# Antibody substitutions against Helmi_09130

The target is UPF0178 protein Helmi_09130 from Heliobacterium modesticaldum.

Target sequence: MKLLIDADACPREVLRTSLELGRRFQVPVWTVASFNHVIASDRHVVVGGAAQETDIKVMNLAEPGDVAVTQDFGLAAMLIGKGVRCLGPSGRLYDAERIDLLLEERELKARFRRGGGRTKGPKKRTAEEDRRFAGALETLLREWNG

Starting antibody Fv, numbered sequentially along each chain: VH: QVQLQESGPGLVKPSETLSLTCTVSGFSIEDEPWHWVRQAPGKGLEWLGVIFNPEVPTYNTPFTSRLTISVDTSKNQFSLKLSSVTAADTAVYYCARQQTETIDHWGQGTLVTVSS VL: EIVLTQSPDFQSVTPKEKVTITCRASQSLGVLLHWYQQKPDQSPKLLIKHASTLLSGIPSRFSGSGSGTDFTLTINSLEAEDAATYYCQQSRFKRRTFGQGTKLEIK

Backbone model:
């Protein structure tokens, strides 16, 4: 099992927590990004800036039994089909049913905005989301560790 | 190409400590999980433990009190010590590399006999 | 602890016959179940990973199927060189488990 992080737009606290818990449970942590910042992961993979290069690379690196961290519902849906568990930055563990619901909600909000309606913008990230993510990831790693 | 070679005494007296070393060539020991597996004569494979990075090994539950797995990164080696051995610990001992989720490269194995 | 139970423990088979070996897990593994072949006096050799993915260089007469708790290794036309002991092994948890083994012999 490895922890695979879609590092594009990944919150700093989510990345820090992932690296800390990976070291604690001795789980390899690989990061994939379109940027070449120095990240102290076990493997940092840099892709070009072209659309979908990060998603394609994450899909190619992922193997059954891995845990992926991403906020991209499209990528999460593909990873789940490959036997990868996906954890969102808010601590939400995705499954196929939840992904379908989230994609439908996103489409309904987009239709509402095209019709001239207004939707509430993204909420600011909170300390509760950071605690929830850390708890959810630790639960997954404790389950694997036995 | 990754190569693994077990080494150590082939005969150990009861109540003493069995000690084996696995020498790894062709790959750095720091980047992969490394396993010990044993097989008593005529019996099945028994997983003993794994180490990834030198800090914390994980052992098969029956062995937690007797088994020590350690890494010497300067020599590209990892080691097994099994204390208080009995005739039941007579087995072929394998060291092995994990690639991804599977144990894909195995040493040739070394027979250790526990006998007075 | 995860228990992997193979069936049968032993089978004497005629060449060219289809052979089926099962592995049942005490808990769901998803597809994180792997098959190994061990010939006499040799180290184990990985045949199939993730329940059904055949490794490069393994003959196509070998196949694997299943998910969850029930897994099958099939040899579609047994050859004499397939006489060996076969083990299933799980990687769903950090502590690995092997099945007890299935020994195939040629009649």
């Amino acid at each position: 099992m490895k922890l695979l992080i879609d590092a594009d737009a990944c919150p700093r606290e989510v990345l820090r927590t992932s690296l800390e818990l990976g070291r604690r449970f001795q789980v390899p942590v690989w990061t994939v990004a379109s940027f070449n910042h120095v990240i102290a992961s076990d493997r940092h993979v840099v892709v070009g800036g072209a659309a979908q290069e990060t998603d394609i690379k994450v899909m190619n690196l992922a193997e059954p039994g891995d845990v992926a961290v991403t906020q991209d519902f499209g990528l999460a849906a593909m990873l789940i089909g490959k036997g990868v568990r996906c954890l969102g930055p808010s601590g939400r563990l995705y499954d196929a049913e939840r992904i379908d619901l989230l994609l439908e909600e996103r489409e309904l909000k987009a239709r509402f905005r095209r019709g001239g309606g207004r939707t509430k913008g993204p909420k600011k990230r909170t300390a509760e989301e950071d605690r929830r993510f850390a708890g959810a990831l630790e639960t997954l790693l404790r389950e694997w560790n036995g | 190409q990754v190569q693994l070679q077990e080494s150590g005494p082939g005969l150990v007296k009861p109540s003493e400590t069995l000690s084996l070393t696995c020498t790894v060539s062709g790959f750095s020991i720091e980047d992969e999980p490394w396993h010990w597996v044993r097989q008593a004569p005529g019996k099945g494979l028994e997983w003993l433990g794994v180490i990834f990075n030198p800090e914390v090994p994980t052992y098969n539950t029956p062995f937690t009190s007797r088994l020590t797995i350690s890494v010497d990164t300067s020599k590209n080696q990892f080691s097994l010590k099994l204390s208080s051995v009995t005739a039941a610990d007579t087995a072929v001992y394998y060291c092995a590399r994990q690639q991804t989720e599977t144990i894909d490269h195995w040493g040739q194995g070394t027979l250790v006999t526990v006998s007075s | 602890e995860i228990v992997l139970t193979q069936s049968p423990d032993f089978q004497s088979v005629t060449p060219k016959e289809k052979v089926t070996i099962t592995c049942r897990a005490s808990q769901s593994l998803g597809v994180l179940l792997h098959w190994y072949q061990q010939k006499p006096d040799q180290s184990p050799k990985l045949l199939i990973k993730h329940a059904s993915t055949l490794l490069s260089g393994i003959p196509s007469r070998f196949s694997g199927s299943g998910s969850g708790t029930d897994f099958t290794l099939t040899i579609n036309s047994l050859e004499a060189e397939d006489a060996a002991t076969y083990y299933c092994q799980q990687s769903r948890f950090k502590r690995r488990t092997f099945g007890q083994g299935t020994k195939l012999e040629i009649k």

Every structure and binding outcome we discuss is a computed prediction, not a measurement.

## Heavy-chain N53A+V56L

We begin in CDR-H2 with heavy-chain N53A+V56L, and predicted binding is essentially unchanged. Neither Asn53 nor Ala53 has a steady partner. Leu56 retains Val56's hydrogen bond to target Gln26, which makes sense because the bond uses the antibody's backbone. We keep the starting design.

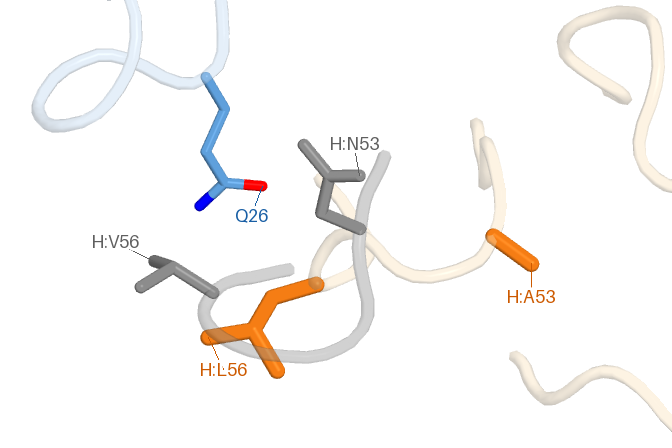
Heavy-chain V56L+N53A is shown with target Gln26, with old side chains gray, new ones orange and target residues blue. The close-ups each come from a single predicted structure, whose polar contacts are dashed; only those that persist from model to model count as bonds in the text.

## Heavy-chain N53K + light-chain K94V

Pairing heavy-chain N53K with light-chain K94V brings a large predicted loss. Lys94, in CDR-L3, originally rests against target Trp144 and Asn145 and shares a backbone hydrogen bond with Trp144. The variant cannot be placed reliably, so its contacts tell us little. Short, branched valine may disturb that arrangement, but Lys53 could also be responsible. Neither substitution stays.

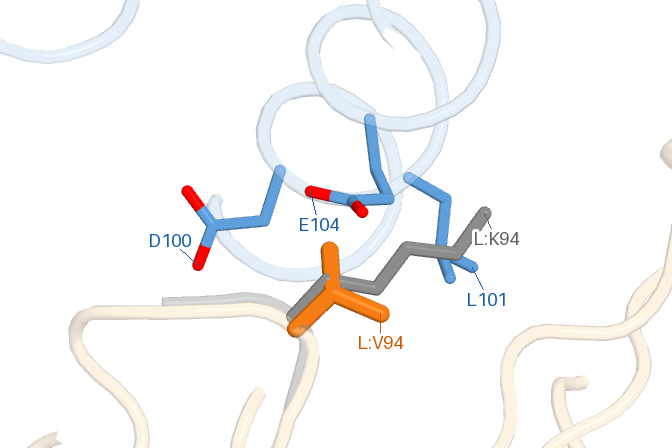
Light-chain K94V is shown with target Asp100, Leu101 and Glu104, the old binder overlaid on the new pose.

## Heavy-chain V56T+T100Y

With heavy-chain V56T+T100Y, the modelled interface holds level. In CDR-H3, Thr100's hydrogen bond to target Glu63 gives way to a tyrosine lying against target Lys2, Trp30 and Glu63. Heavy-chain Thr56 touches target Gln26 without the earlier backbone bond. Added packing may offset the lost hydrogen bonds, and we stay with the start.

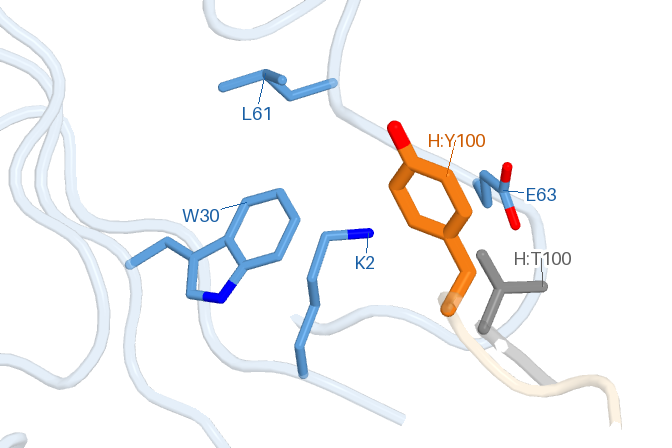
Heavy-chain T100Y appears with target Lys2, Trp30, Leu61 and Glu63.

## Heavy-chain E55G + light-chain S91N

Heavy-chain E55G with light-chain S91N makes no clear predicted difference. Gly55, like the glutamate, only grazes target Gln26, while light-chain Asn91 just reaches target Trp144. Heavy-chain Glu101 gains contacts, including a salt bridge to target Lys2, but the variant is not carried forward.

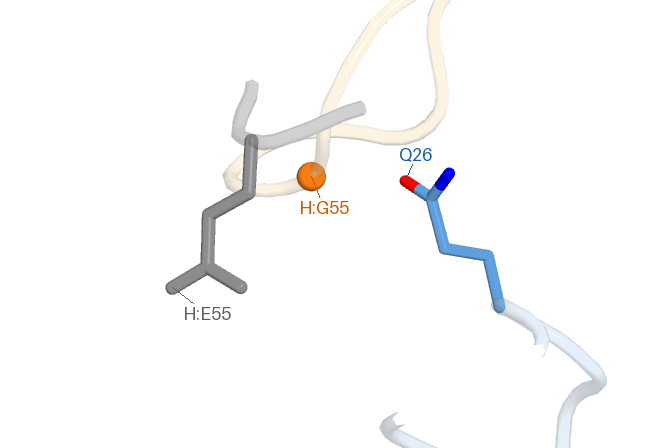
Heavy-chain E55G is drawn with target Gln26.

## Heavy-chain E55L + light-chain H50F

Next, heavy-chain E55L with light-chain H50F leaves predicted binding about where it was. Leu55 settles more closely against target Gln26. In CDR-L2, Phe50 meets target Pro64 as histidine does, suggesting that either ring suits the proline's nonpolar surface. The start remains the best design so far.

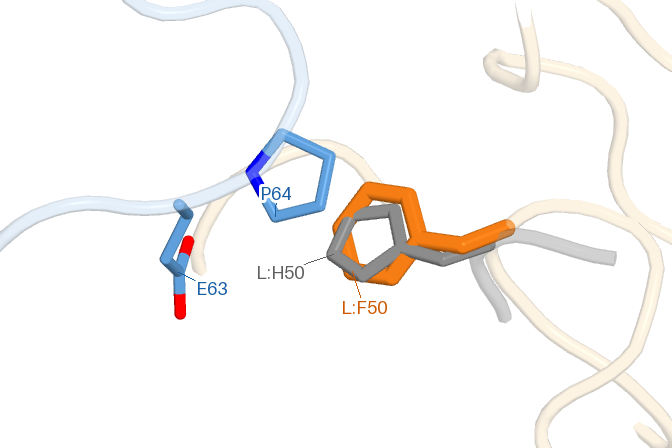
Light-chain H50F appears with target Glu63 and Pro64.

## Light-chain F93K

Light-chain F93K, in CDR-L3, is predicted to improve binding. Phenylalanine simply leans on target Glu143, whereas lysine hydrogen-bonds to that residue's backbone and lies against target Trp144. A flexible side chain that can donate a hydrogen bond probably suits this helical end of the target better. This becomes the best design so far.

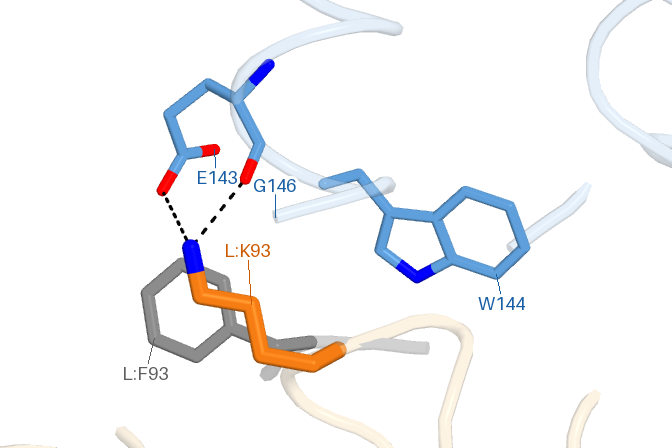
Light-chain F93K is shown with target Glu143, Trp144 and Gly146.

## Light-chain R92V+K94Q

On that background, light-chain R92V+K94Q is predicted to be neutral. Replacing Arg92 removes a salt bridge with target Glu143, but also a like-charge encounter with target Arg85, so the effects may cancel. Light-chain Gln94 loses contact with target Gln26 and Asn145 yet preserves the backbone bond to Trp144. We retain Arg92 and Lys94.

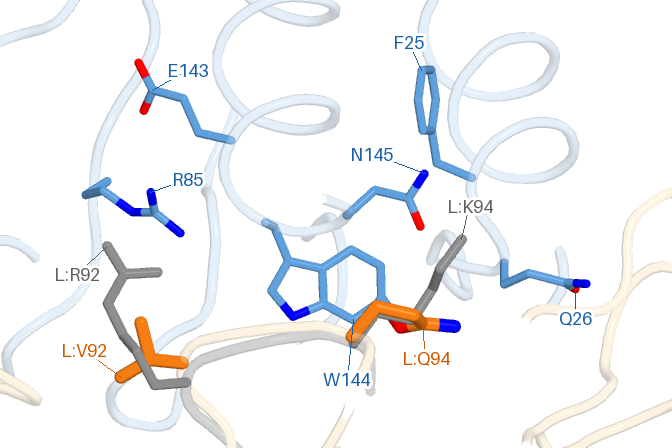
Light-chain K94Q+R92V appears with target Phe25, Gln26, Arg85, Glu143, Trp144 and Asn145.

## Heavy-chain P54T

Heavy-chain P54T produces neither a predicted gain nor a loss. Proline skims target Arg23, and threonine has no lasting contact. Nearby, heavy-chain Glu55 gains a salt bridge and Asn53 a hydrogen bond, perhaps offset by heavy-chain Asp31 approaching the similarly charged target Asp42. We set this variant aside.

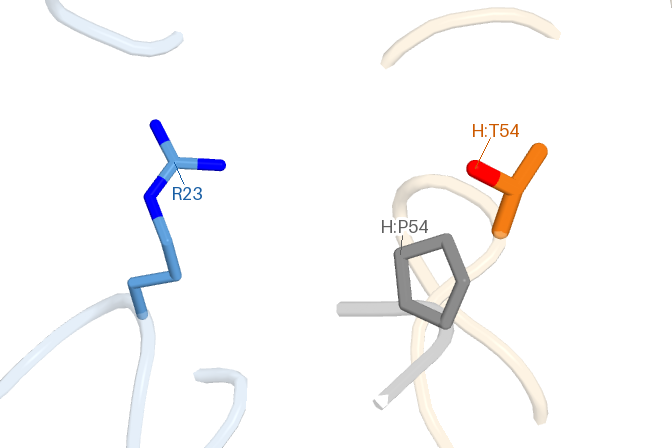
Heavy-chain P54T is drawn with target Arg23.

## Heavy-chain P33Q+E101S

With heavy-chain P33Q+E101S, the modelled interface improves. Glu101 holds a negative charge near target Glu63 and Asp66; neutral serine instead hydrogen-bonds to Glu63 through both backbone and side chain. In CDR-H1, Gln33 touches target Pro28 more lightly than proline does. Relief of repulsion is a plausible explanation, though we cannot separate the two substitutions. Both join the best design so far.

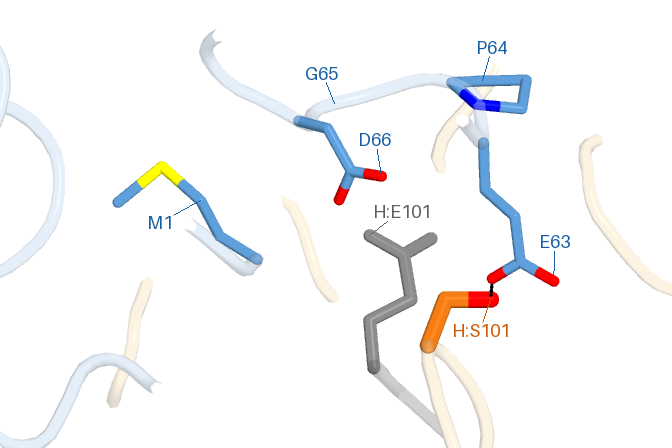
Heavy-chain E101S is shown with target Met1, Glu63, Pro64, Gly65 and Asp66.

## Heavy-chain N53D+T100N

Heavy-chain N53D+T100N leaves expected binding much the same. Asn100 keeps threonine's hydrogen bond to target Glu63 and adds others to target Lys2 and the Leu61 backbone. Meanwhile, heavy-chain positions 53 and 56 lose the backbone bonds that both make to target Gln26 in the best design so far. This looks like an even trade, and we keep neither substitution.

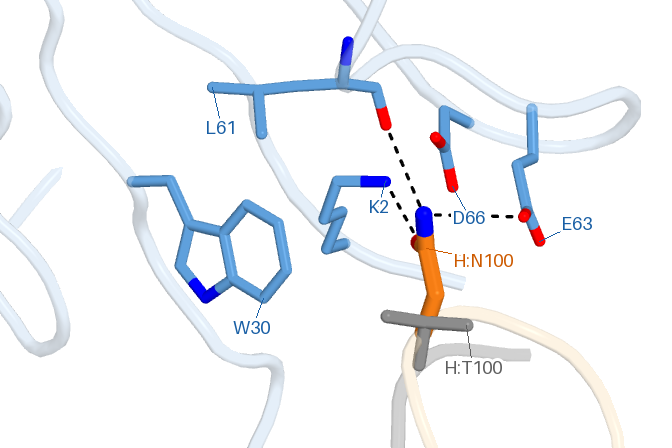
Heavy-chain T100N appears with target Lys2, Trp30, Leu61, Glu63 and Asp66.

## Heavy-chain V56S

Now heavy-chain V56S has little predicted effect. Serine preserves the backbone bond to target Gln26 and adds packing there, while light-chain Arg92 loses its salt bridge. Position 56 seems tolerant of different side chains, and valine stays.

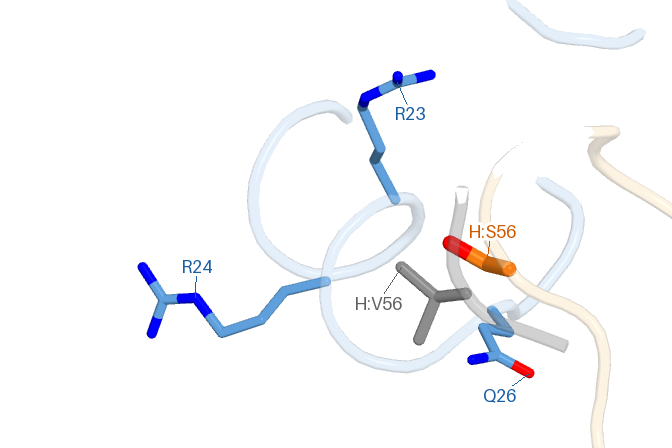
Heavy-chain V56S is drawn with target Arg23, Arg24 and Gln26.

## Heavy-chain N53R+T100H

After heavy-chain N53R+T100H, the modelled interface is about as good as before. Arg53 exchanges a backbone bond to target Gln26 for a salt bridge with target Asp42. Heavy-chain His100 rests on target Trp30 and Glu63 but gives up threonine's hydrogen bond. Again the changes may balance, and neither goes forward.

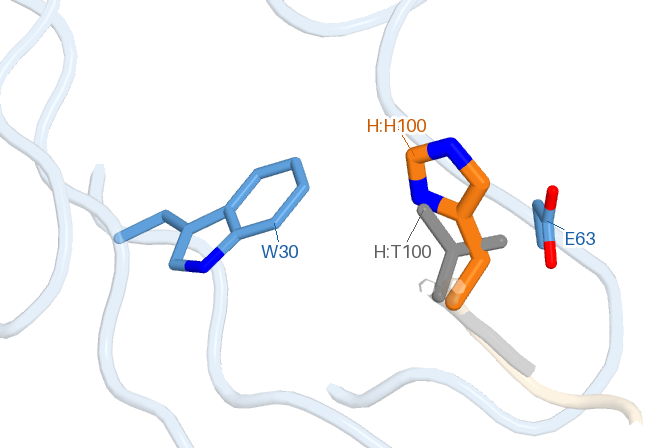
Heavy-chain T100H appears with target Trp30 and Glu63.

## Light-chain K93W+R95Y

Light-chain K93W+R95Y is predicted to impair binding severely. Trp93 spreads over target Glu143, Trp144 and Gly146 but lacks lysine's bond to the Glu143 backbone. Light-chain Tyr95 hardly reaches target Asn145, whose backbone accepts a hydrogen bond from the original arginine. Aromatic bulk seems a poor replacement for these two polar links, so both substitutions are dropped.

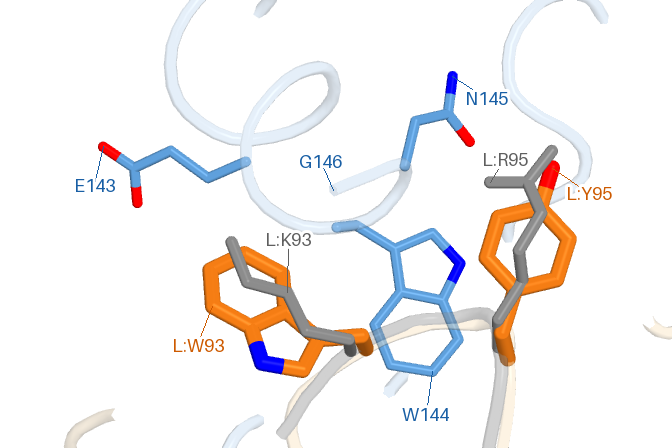
Light-chain K93W+R95Y is shown with target Glu143, Trp144, Asn145 and Gly146.

## Light-chain V31F+K93W

With light-chain V31F+K93W, the modelled interface deteriorates sharply. In CDR-L1, Phe31 loses valine's contact with target Pro64. Light-chain Trp93 again lacks the bond to target Glu143, and neighboring Arg92 loses its salt bridge. Tryptophan is suspect because it features in two large losses, although it is never tested alone. We keep Val31 and Lys93.

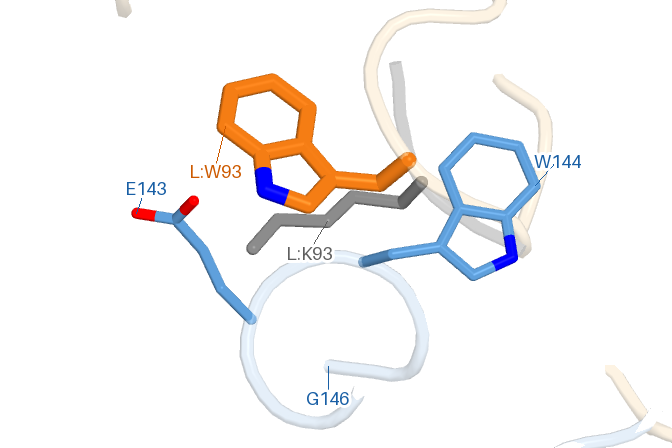
Light-chain K93W is drawn with target Glu143, Trp144 and Gly146.

## Heavy-chain P54T+E55G

Heavy-chain P54T+E55G gives a slight predicted gain, and we keep both. Neither old residue has a steady partner here, and afterward only Gly55 brushes target Gln26, so the contacts do not explain the result. Each substitution appears earlier in a neutral variant; the pairing or the changed background may matter.

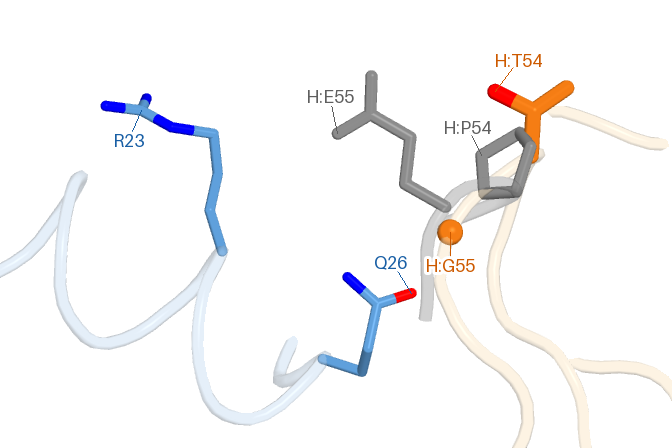
Heavy-chain E55G+P54T appears with target Arg23 and Gln26.

## Heavy-chain P33Q+P54T+E55G+E101S + light-chain F93K

The best design overall combines these five substitutions, with a confidently modelled interface and a large predicted gain over the start.

Final sequence: VH: QVQLQESGPGLVKPSETLSLTCTVSGFSIEDEQWHWVRQAPGKGLEWLGVIFNTGVPTYNTPFTSRLTISVDTSKNQFSLKLSSVTAADTAVYYCARQQTSTIDHWGQGTLVTVSS VL: EIVLTQSPDFQSVTPKEKVTITCRASQSLGVLLHWYQQKPDQSPKLLIKHASTLLSGIPSRFSGSGSGTDFTLTINSLEAEDAATYYCQQSRKKRRTFGQGTKLEIK

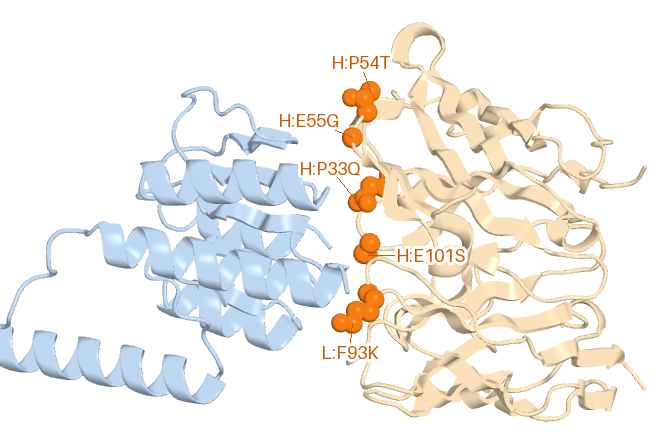
The whole final complex shows the target in pale blue and the binder in pale orange, with side chains that differ from the start as orange spheres.

So what does this target want? At target Glu143 to Asn145, the predictions favor hydrogen bonds to the backbone, supplied by long polar donors at light-chain Lys93 and Arg95 and by the backbone of Lys94. Around target Pro64, they favor keeping the packing of light-chain Val31, Leu32 and a ring at position 50.

Beside target Glu63, they favor neutral hydrogen-bonding residues such as heavy-chain Thr100 and Ser101, although position 100 also accepts rings. Heavy-chain Phe52, never varied, covers target Gln26 to Pro28, while heavy-chain positions 53 to 56 tolerate many changes.

The cautions come from paired substitutions and so are tentative: the predictions favor avoiding a negative charge at heavy-chain 101, bulky aromatics at light-chain 31, 93 and 95, and heavy-chain Lys53 together with light-chain Val94.